# Fitting a minibinder to the helical face of NIF3

The surface this binder covered was largely helical: a patch rich in alanines, bordered by arginines, glutamates and exposed backbone. It belonged to NGG1p interacting factor 3 protein (NIF3) from Actinomycetes.

Target sequence: MTSARPDAPGSEGSRPLAPDASPPGRPTRSSGPLDVLVFYSPVEATETVLAAVFAAGAGAIGDYTECAWLVEGSGRFRPGSGARPAIGQVGELEELPEHRVEVVLPRHRRREVVAALRAAHPYEEPAFHVLETADIDPA

Starting minibinder, 65 residues: DKVELFLKTLKQDPDFDFEKDADIAVRILEFLEERGWLEDIEFENEEAREGYEELKKVAEELRQQ

None of these binders was made or tested, so every structure and binding effect is a prediction.

At the start, the binder's first helix lay along target residues Arg111 to Ala119, while its second crossed target Thr48 to Ala56 and reached Arg109. Each trial applied substitutions to the running best, and they were carried forward only if the variant improved on it.

## Trial 1: Positions 6, 11 and 37

With p.Phe6Leu, p.Lys11Tyr and p.Trp37Met, predicted binding moved sharply downward. In the binder's first helix, Leu6 kept phenylalanine's contacts with target Ala115, Ala116 and Ala119, while position 11 stayed off the interface. The binder's loop residue Trp37 had covered target Thr48, Ala119 and Ala120, but methionine only grazed Ala119. Hydrogen bonds to target Thr48 and Arg118 also disappeared, so the damage may have had several sources.

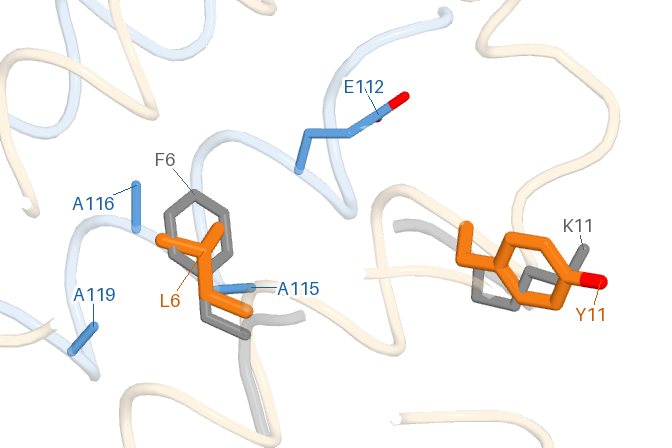
The p.Phe6Leu and p.Lys11Tyr substitutions, with old side chains in gray, new ones in orange, and target Glu112, Ala115, Ala116 and Ala119 in blue. Dashes in these pictures mark polar contacts in a single prediction; the text counts only contacts that most of the models share.

## Trial 2: Positions 6, 15 and 31

Together, p.Phe6Val, p.Asp15Asn and p.Phe31Thr left a much weaker predicted binder. Both phenylalanines had rested on target alanines, with Phe31 of the binder's second helix covering Ala51, Ala52 and Ala55. The binder's loop residue Asp15 had formed a salt bridge with target Arg111. The variant could not be placed reliably, plausibly because it gave up nonpolar bulk and a charge at once.

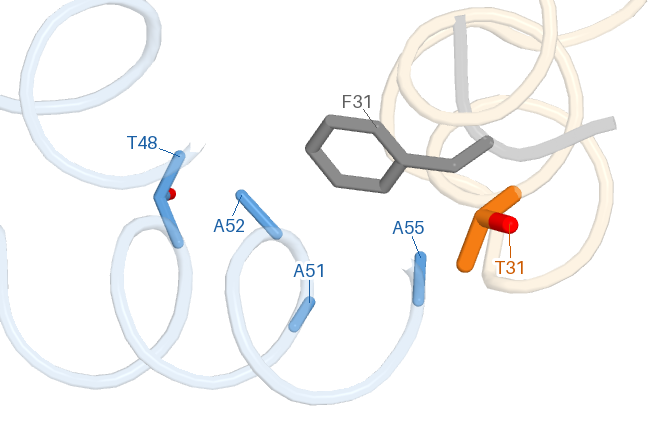
The p.Phe31Thr substitution with target Thr48, Ala51, Ala52 and Ala55.

## Trial 3: Positions 6, 34 and 35

The p.Phe6Leu, p.Glu34Lys and p.Arg35Asn variant was predicted to perform better than the running best. Binder Leu6 again preserved the alanine contacts. In the binder's second helix, position 34 made no lasting contact, and Asn35 merely brushed target Thr48, giving up arginine's hydrogen bond there and its salt bridge to target Glu47.

Meanwhile, target Ala55 lost binder Phe31 but gained packing and a backbone hydrogen bond from binder Arg27. Binder Lys2 also bonded to the backbone of target Tyr123. These gains may have outweighed the losses, and all three substitutions were kept.

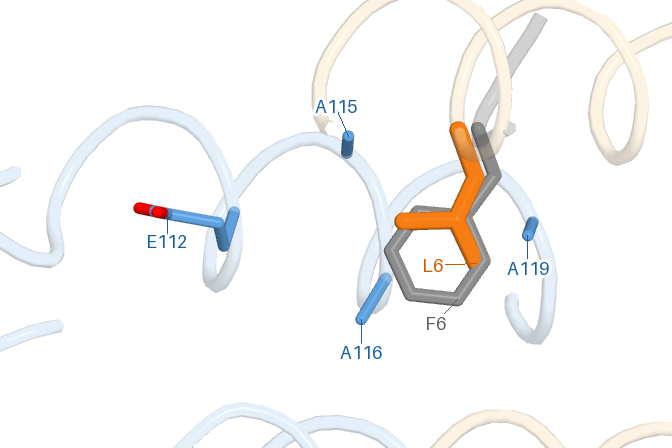
The p.Phe6Leu substitution with target Ala115, Ala116 and Ala119.

## Trial 4: Positions 6, 8 and 56

For this binder, p.Leu6Phe, p.Lys8Arg and p.Lys56Arg greatly hindered predicted binding. Binder Phe6 touched the same target alanines as leucine, and helical positions 8 and 56 stayed off the interface. Binder Arg27, however, lost its hydrogen bond to target Ala55. Leucine may have seated this design better, although it had not rescued trial 1 and the new arginines could also have mattered.

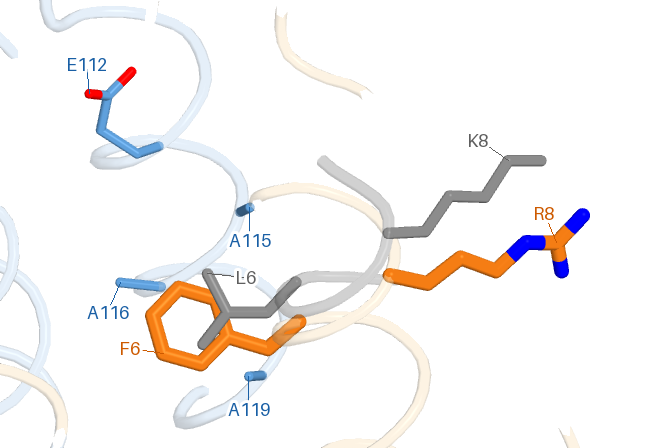
The p.Leu6Phe and p.Lys8Arg substitutions with target Ala115, Ala116 and Ala119.

## Trial 5: Positions 13, 16 and 24

For p.Asp13Leu, p.Phe16Lys and p.Ile24Met, the direction of computed binding was steeply downward. In the binder's first loop, Asp13 had paired with target Arg111 and Phe16 had leaned on target Glu112. Binder Ile24 had met target Ala56 from the second helix. No dependable complex emerged to show which change was costly.

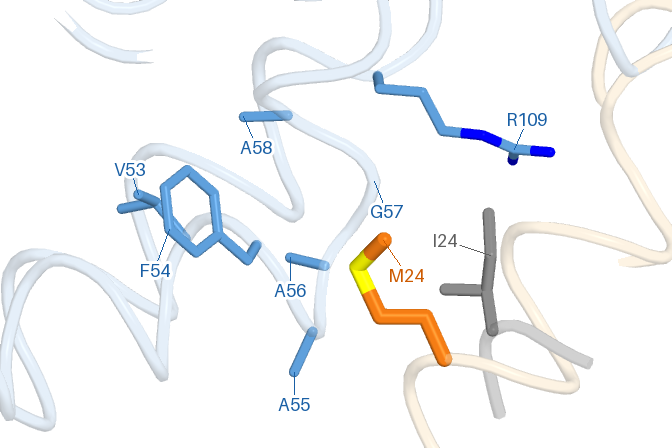
The p.Ile24Met substitution, overlaid on the earlier design's pose, with target Ala55, Ala56 and Arg109.

## Trial 6: Positions 13, 31 and 37

Combining p.Asp13Tyr, p.Phe31Met and p.Trp37Met made the design a far weaker binder in the prediction. It removed the charge facing target Arg111, along with the binder rings that together covered target Thr48, Ala51, Ala52, Ala119 and Ala120. Flexible methionines may have been poor replacements for both rings at once, but the variant's placement was uncertain.

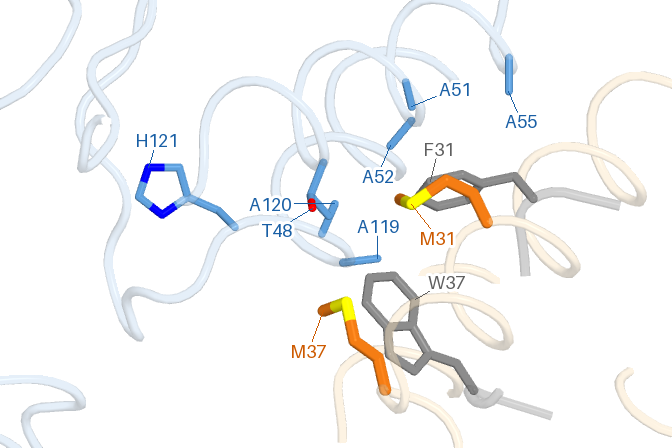
The p.Phe31Met and p.Trp37Met substitutions with target Thr48, Ala52, Ala119 and Ala120.

## Trial 7: Positions 14, 20 and 31

Against NIF3, the p.Pro14Arg, p.Lys20Arg and p.Phe31Tyr variant was expected to perform far worse than the running best. Binder Pro14 had made no stable contact but may have stiffened its loop, and Lys20, in the binder's second helix, had touched target Arg29. Tyrosine added a hydroxyl to a ring that had faced mostly alanines, whose side chains cannot hydrogen-bond. Without a trustworthy complex, the cause stayed open.

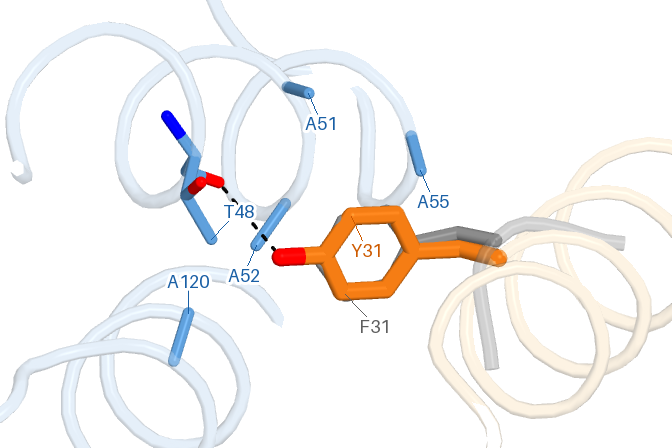
The p.Phe31Tyr substitution with target Thr48, Ala51, Ala52 and Ala120.

## Trial 8: Positions 10, 20 and 21

Introducing p.Leu10Phe, p.Lys20Leu and p.Asp21Asn severely hindered modelled binding. Binder Leu10 had contacted target Glu112 from the first helix. Binder Lys20 had lain against target Arg29, and its neighbor Asp21 had formed salt bridges with target Arg29 and Arg109. Neutralizing that acid was a plausible cost, though the variant found no convincing position on the target.

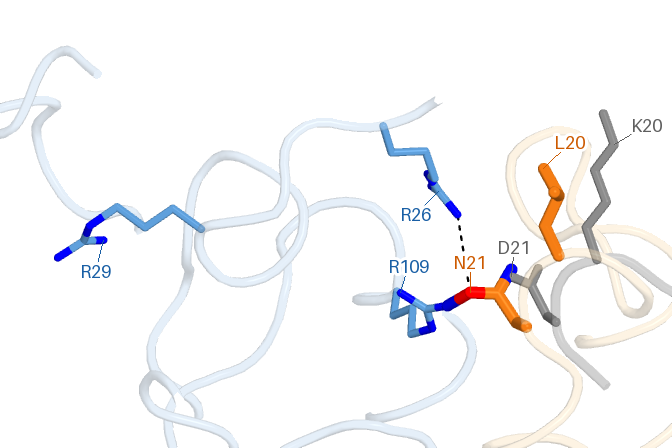
The p.Asp21Asn and p.Lys20Leu substitutions with target Arg26, Arg29 and Arg109.

## Trial 9: Positions 25 and 37

With p.Ala25Thr and p.Trp37Met, predicted binding fell a long way. Binder Ala25 had no steady target partner, but a branched threonine could have disturbed the second helix. Methionine also removed the ring that had covered target Thr48, Ala119 and Ala120. The complex was too uncertain to separate these explanations.

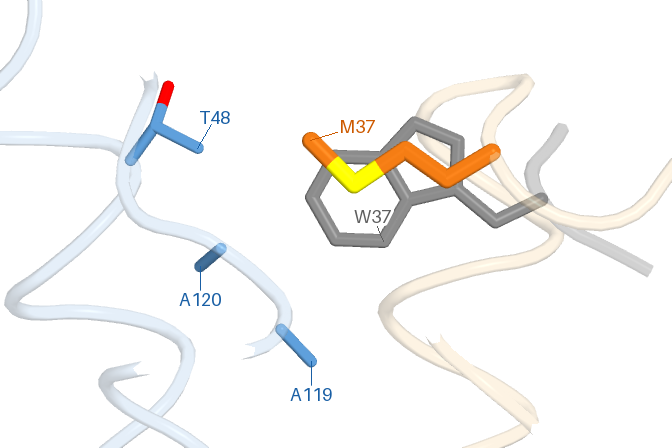
The p.Trp37Met substitution with target Thr48, Ala119 and Ala120.

## Trial 10: Positions 9 and 16

The pair p.Thr9Leu and p.Phe16Gln left a far weaker predicted binder. Thr9, in the binder's first helix, had fitted against target Arg111 and Ala115, and binder Phe16 against target Glu112. No reliable placement remained. As in trial 5, a polar residue replaced Phe16, hinting that the ring mattered, but neither trial isolated it.

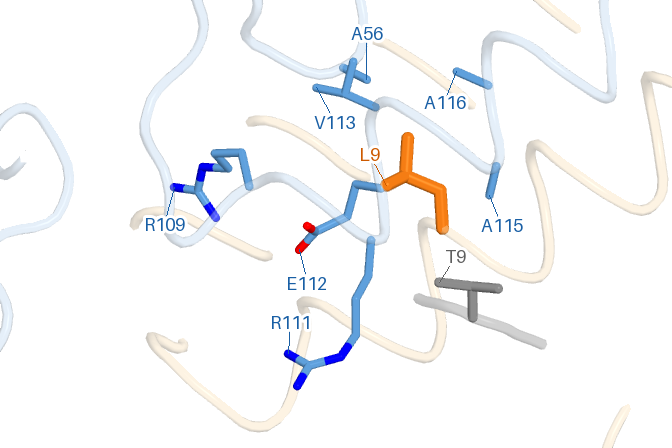
The p.Thr9Leu substitution, overlaid on the earlier design's pose, with target Arg111, Glu112 and Ala115.

## Trial 11: Positions 20 and 45

The p.Lys20Glu and p.Asn45Asp variant was computed to outperform the running best. Binder Glu20 gave up lysine's contact with target Arg29 and gained no other, while loop position 45 remained off the interface. Contacts therefore did not explain the gain. Negative charge may have suited the nearby target arginines, a reading compatible with the losing arginine and leucine variants at position 20. Both substitutions were carried forward.

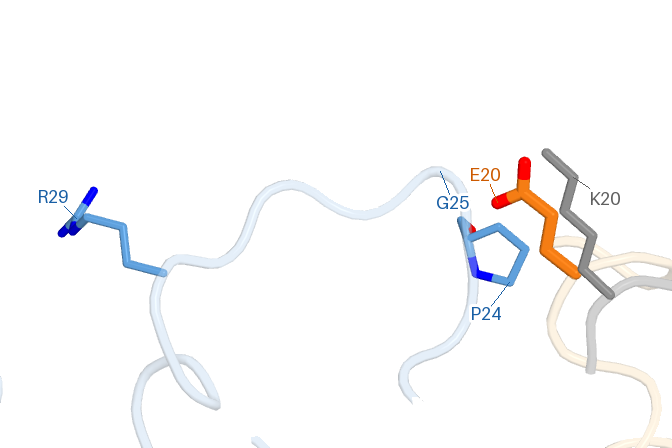
The p.Lys20Glu substitution with target Pro24, Gly25 and Arg29.

## Trial 12: Positions 2, 6 and 35

For this binder, p.Lys2Ser, p.Leu6Val and p.Asn35Thr strongly hindered predicted binding. In the binder's first helix, Ser2 still touched target Ala119 but lost lysine's hydrogen bonds to the backbone of target Arg118 and His121. Binder Val6 kept target Ala115 but lost Ala116, and binder Thr35 no longer brushed target Thr48. New contacts from binder Leu5 to target Ala115 and Arg118 apparently could not offset the shorter side chains.

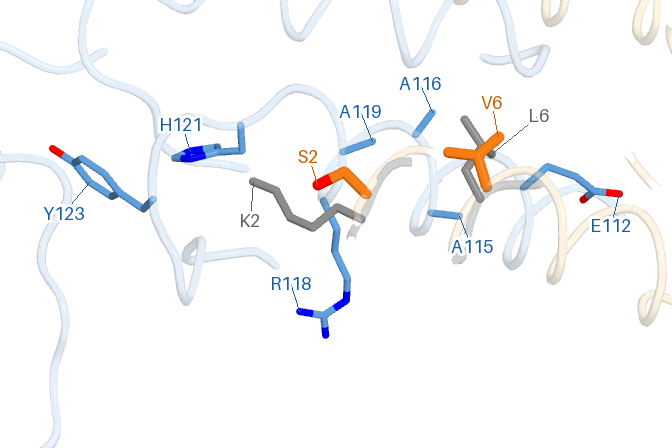
The p.Lys2Ser and p.Leu6Val substitutions with target Ala115, Ala116, Arg118 and His121.

## Trial 13: Positions 6, 27 and 31

Under p.Leu6Glu, p.Arg27Gln and p.Phe31Tyr, expected binding turned sharply downward. Binder positions 6 and 31 had both faced target alanines, probably poor company for a charge or a hydroxyl. Binder Arg27 had hydrogen-bonded to the backbone of target Phe54 and Ala55, which the shorter glutamine might not reach. No credible complex was available to check either idea.

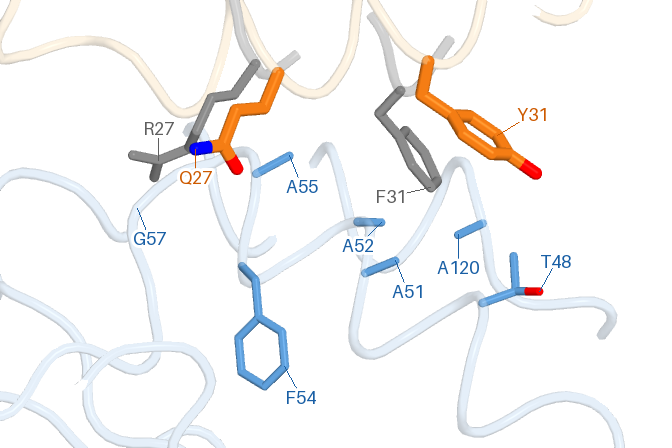
The p.Phe31Tyr and p.Arg27Gln substitutions, overlaid on the earlier design's pose, with target Ala51, Ala52, Phe54 and Ala55.

## Trial 14: Positions 5, 37 and 43

Together, p.Leu5Asp, p.Trp37Met and p.Phe43Val left a stronger predicted binder. Binder positions 5, in the first helix, and 43, in a loop, had no lasting target contact before or after. Binder Met37 settled on target Ala119, while binder Phe31 took over tryptophan's contacts with target Thr48 and Ala120. Binder Lys2 gained a hydrogen bond to the backbone of target Glu124.

Met37 had appeared in the losing variants of trials 1, 6 and 9, so it either depended on its surroundings or was carried here by the other changes. All three substitutions were kept.

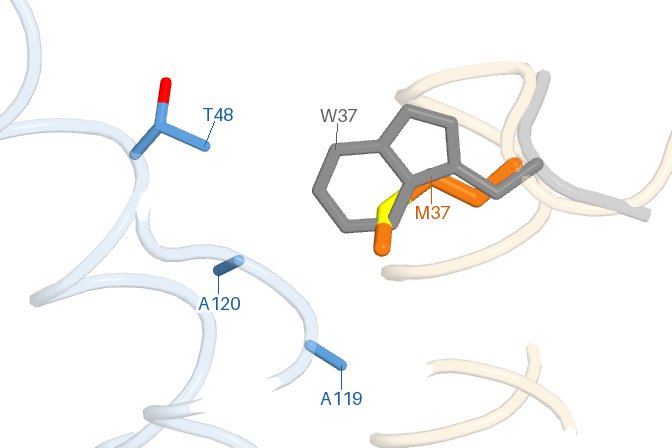
The p.Trp37Met substitution with target Thr48, Ala119 and Ala120.

## Trial 15: Positions 13 and 31

Against the target, the p.Asp13Met and p.Phe31Trp variant was predicted to fare much worse than the running best. Binder Met13 traded target Arg111 for Glu112, removing a close pairing of negative charges but also the acid beside the arginine. Binder Trp31 kept the alanine contacts yet lost target Thr48. Binder Asp15 and Met37 parted from target His108 and Ala119, respectively, and the hydrogen bond to target Glu124 vanished, suggesting a wider disturbance.

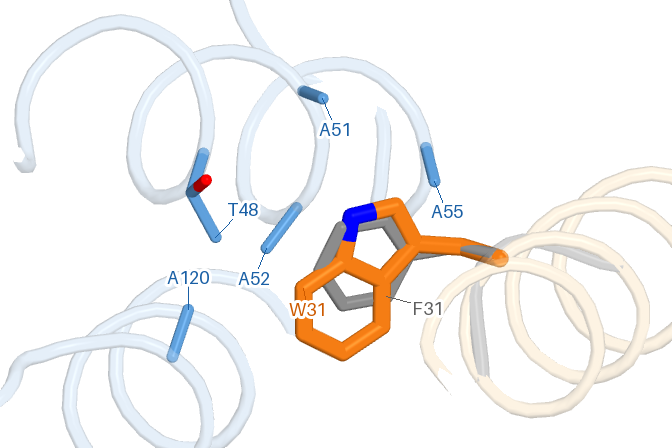
The p.Phe31Trp substitution with target Thr48, Ala51, Ala52 and Ala120.

## Trial 16: Positions 9, 24 and 37

Applying p.Thr9Arg, p.Ile24Leu and p.Met37Tyr greatly hindered computed binding. The original binder residues had touched target Arg111 and Ala115 (Thr9), Ala56 (Ile24) and Ala119 (Met37). The new arginine may have been repelled by target Arg111, and the other substitutions reshaped nonpolar contacts, but the variant could not be positioned with confidence.

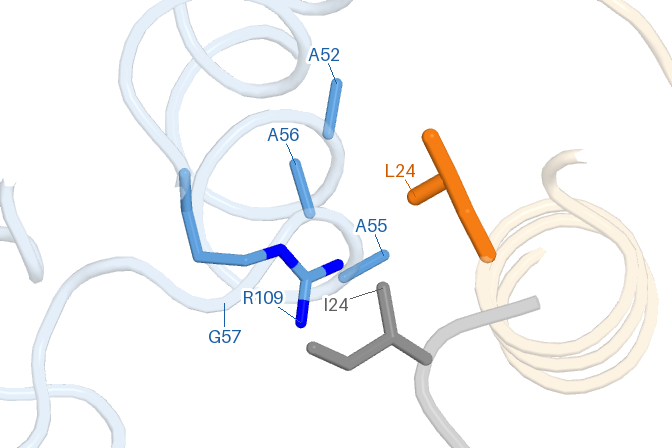
The p.Ile24Leu substitution with target Ala55, Ala56 and Arg109.

## Trial 17: Positions 2, 21 and 35

With p.Lys2Ala, p.Asp21Glu and p.Asn35Asp, predicted binding dropped steeply. Binder Ala2 touched only target Ala119, losing lysine's packing against Arg118 and its hydrogen bonds to the backbone of target Tyr123 and Glu124. Binder Glu21 preserved the salt bridge with target Arg109, while binder Asp35 lost a faint contact with target Thr48. Removing the lysine was a likely cost, although interactions with target Phe54, His108 and Arg111 were also lost.

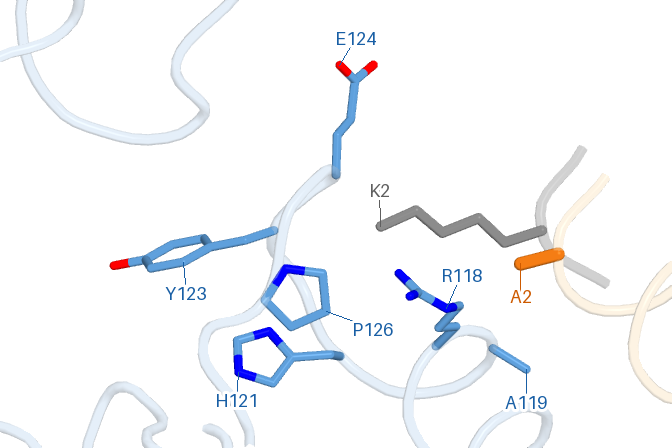
The p.Lys2Ala substitution with target Arg118, Ala119, Tyr123 and Glu124.

## The final design

The overall best came from trial 14 and was predicted to bind far better than the start. It carried p.Leu5Asp, p.Phe6Leu, p.Lys20Glu, p.Glu34Lys, p.Arg35Asn, p.Trp37Met, p.Phe43Val and p.Asn45Asp, and its interface was modelled with confidence.

Final sequence: DKVEDLLKTLKQDPDFDFEEDADIAVRILEFLEKNGMLEDIEVEDEEAREGYEELKKVAEELRQQ

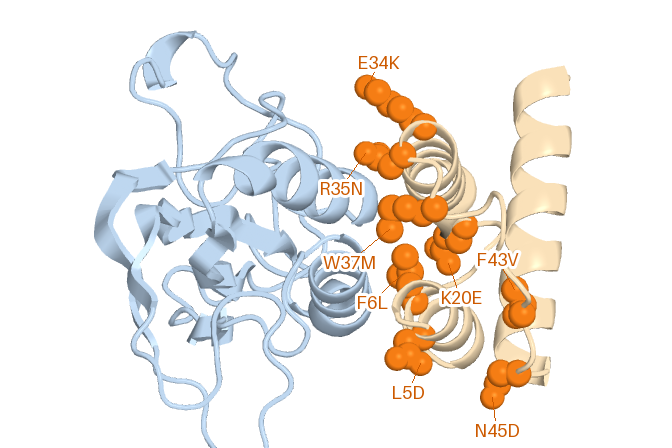
The final complex, with the target in pale blue, the binder in pale orange and side chains that differ from the start as orange spheres.

## What this target wanted from a binder

The predictions favored nonpolar side chains over the target's alanines: binder Leu6 on Ala115 and Ala116, binder Ile24 and Ile28 around Ala56, and binder Phe31 across Thr48, Ala51, Ala52 and Ala120. Binder Met37 covered target Ala119, but was favored in only one combination.

Around that patch, they favored long, positively charged hydrogen-bond donors, with binder Lys2 reaching the target backbone at Tyr123 and Glu124, and binder Arg27 at Phe54 and Ala55. Near the target's arginines they favored acids, notably binder Asp21 opposite Arg109, with binder Asp13 and Glu20 also retained. Binder Thr9, Leu10 and Phe16 covered the stretch around target Arg111 and Glu112.

The predictions disfavored variants that shortened binder Lys2, put valine or glutamate at position 6, made position 16 polar, or replaced Asp13 or Phe31. Because substitutions always came in groups, these were recurring patterns to avoid, and none was established as the effect of a single residue.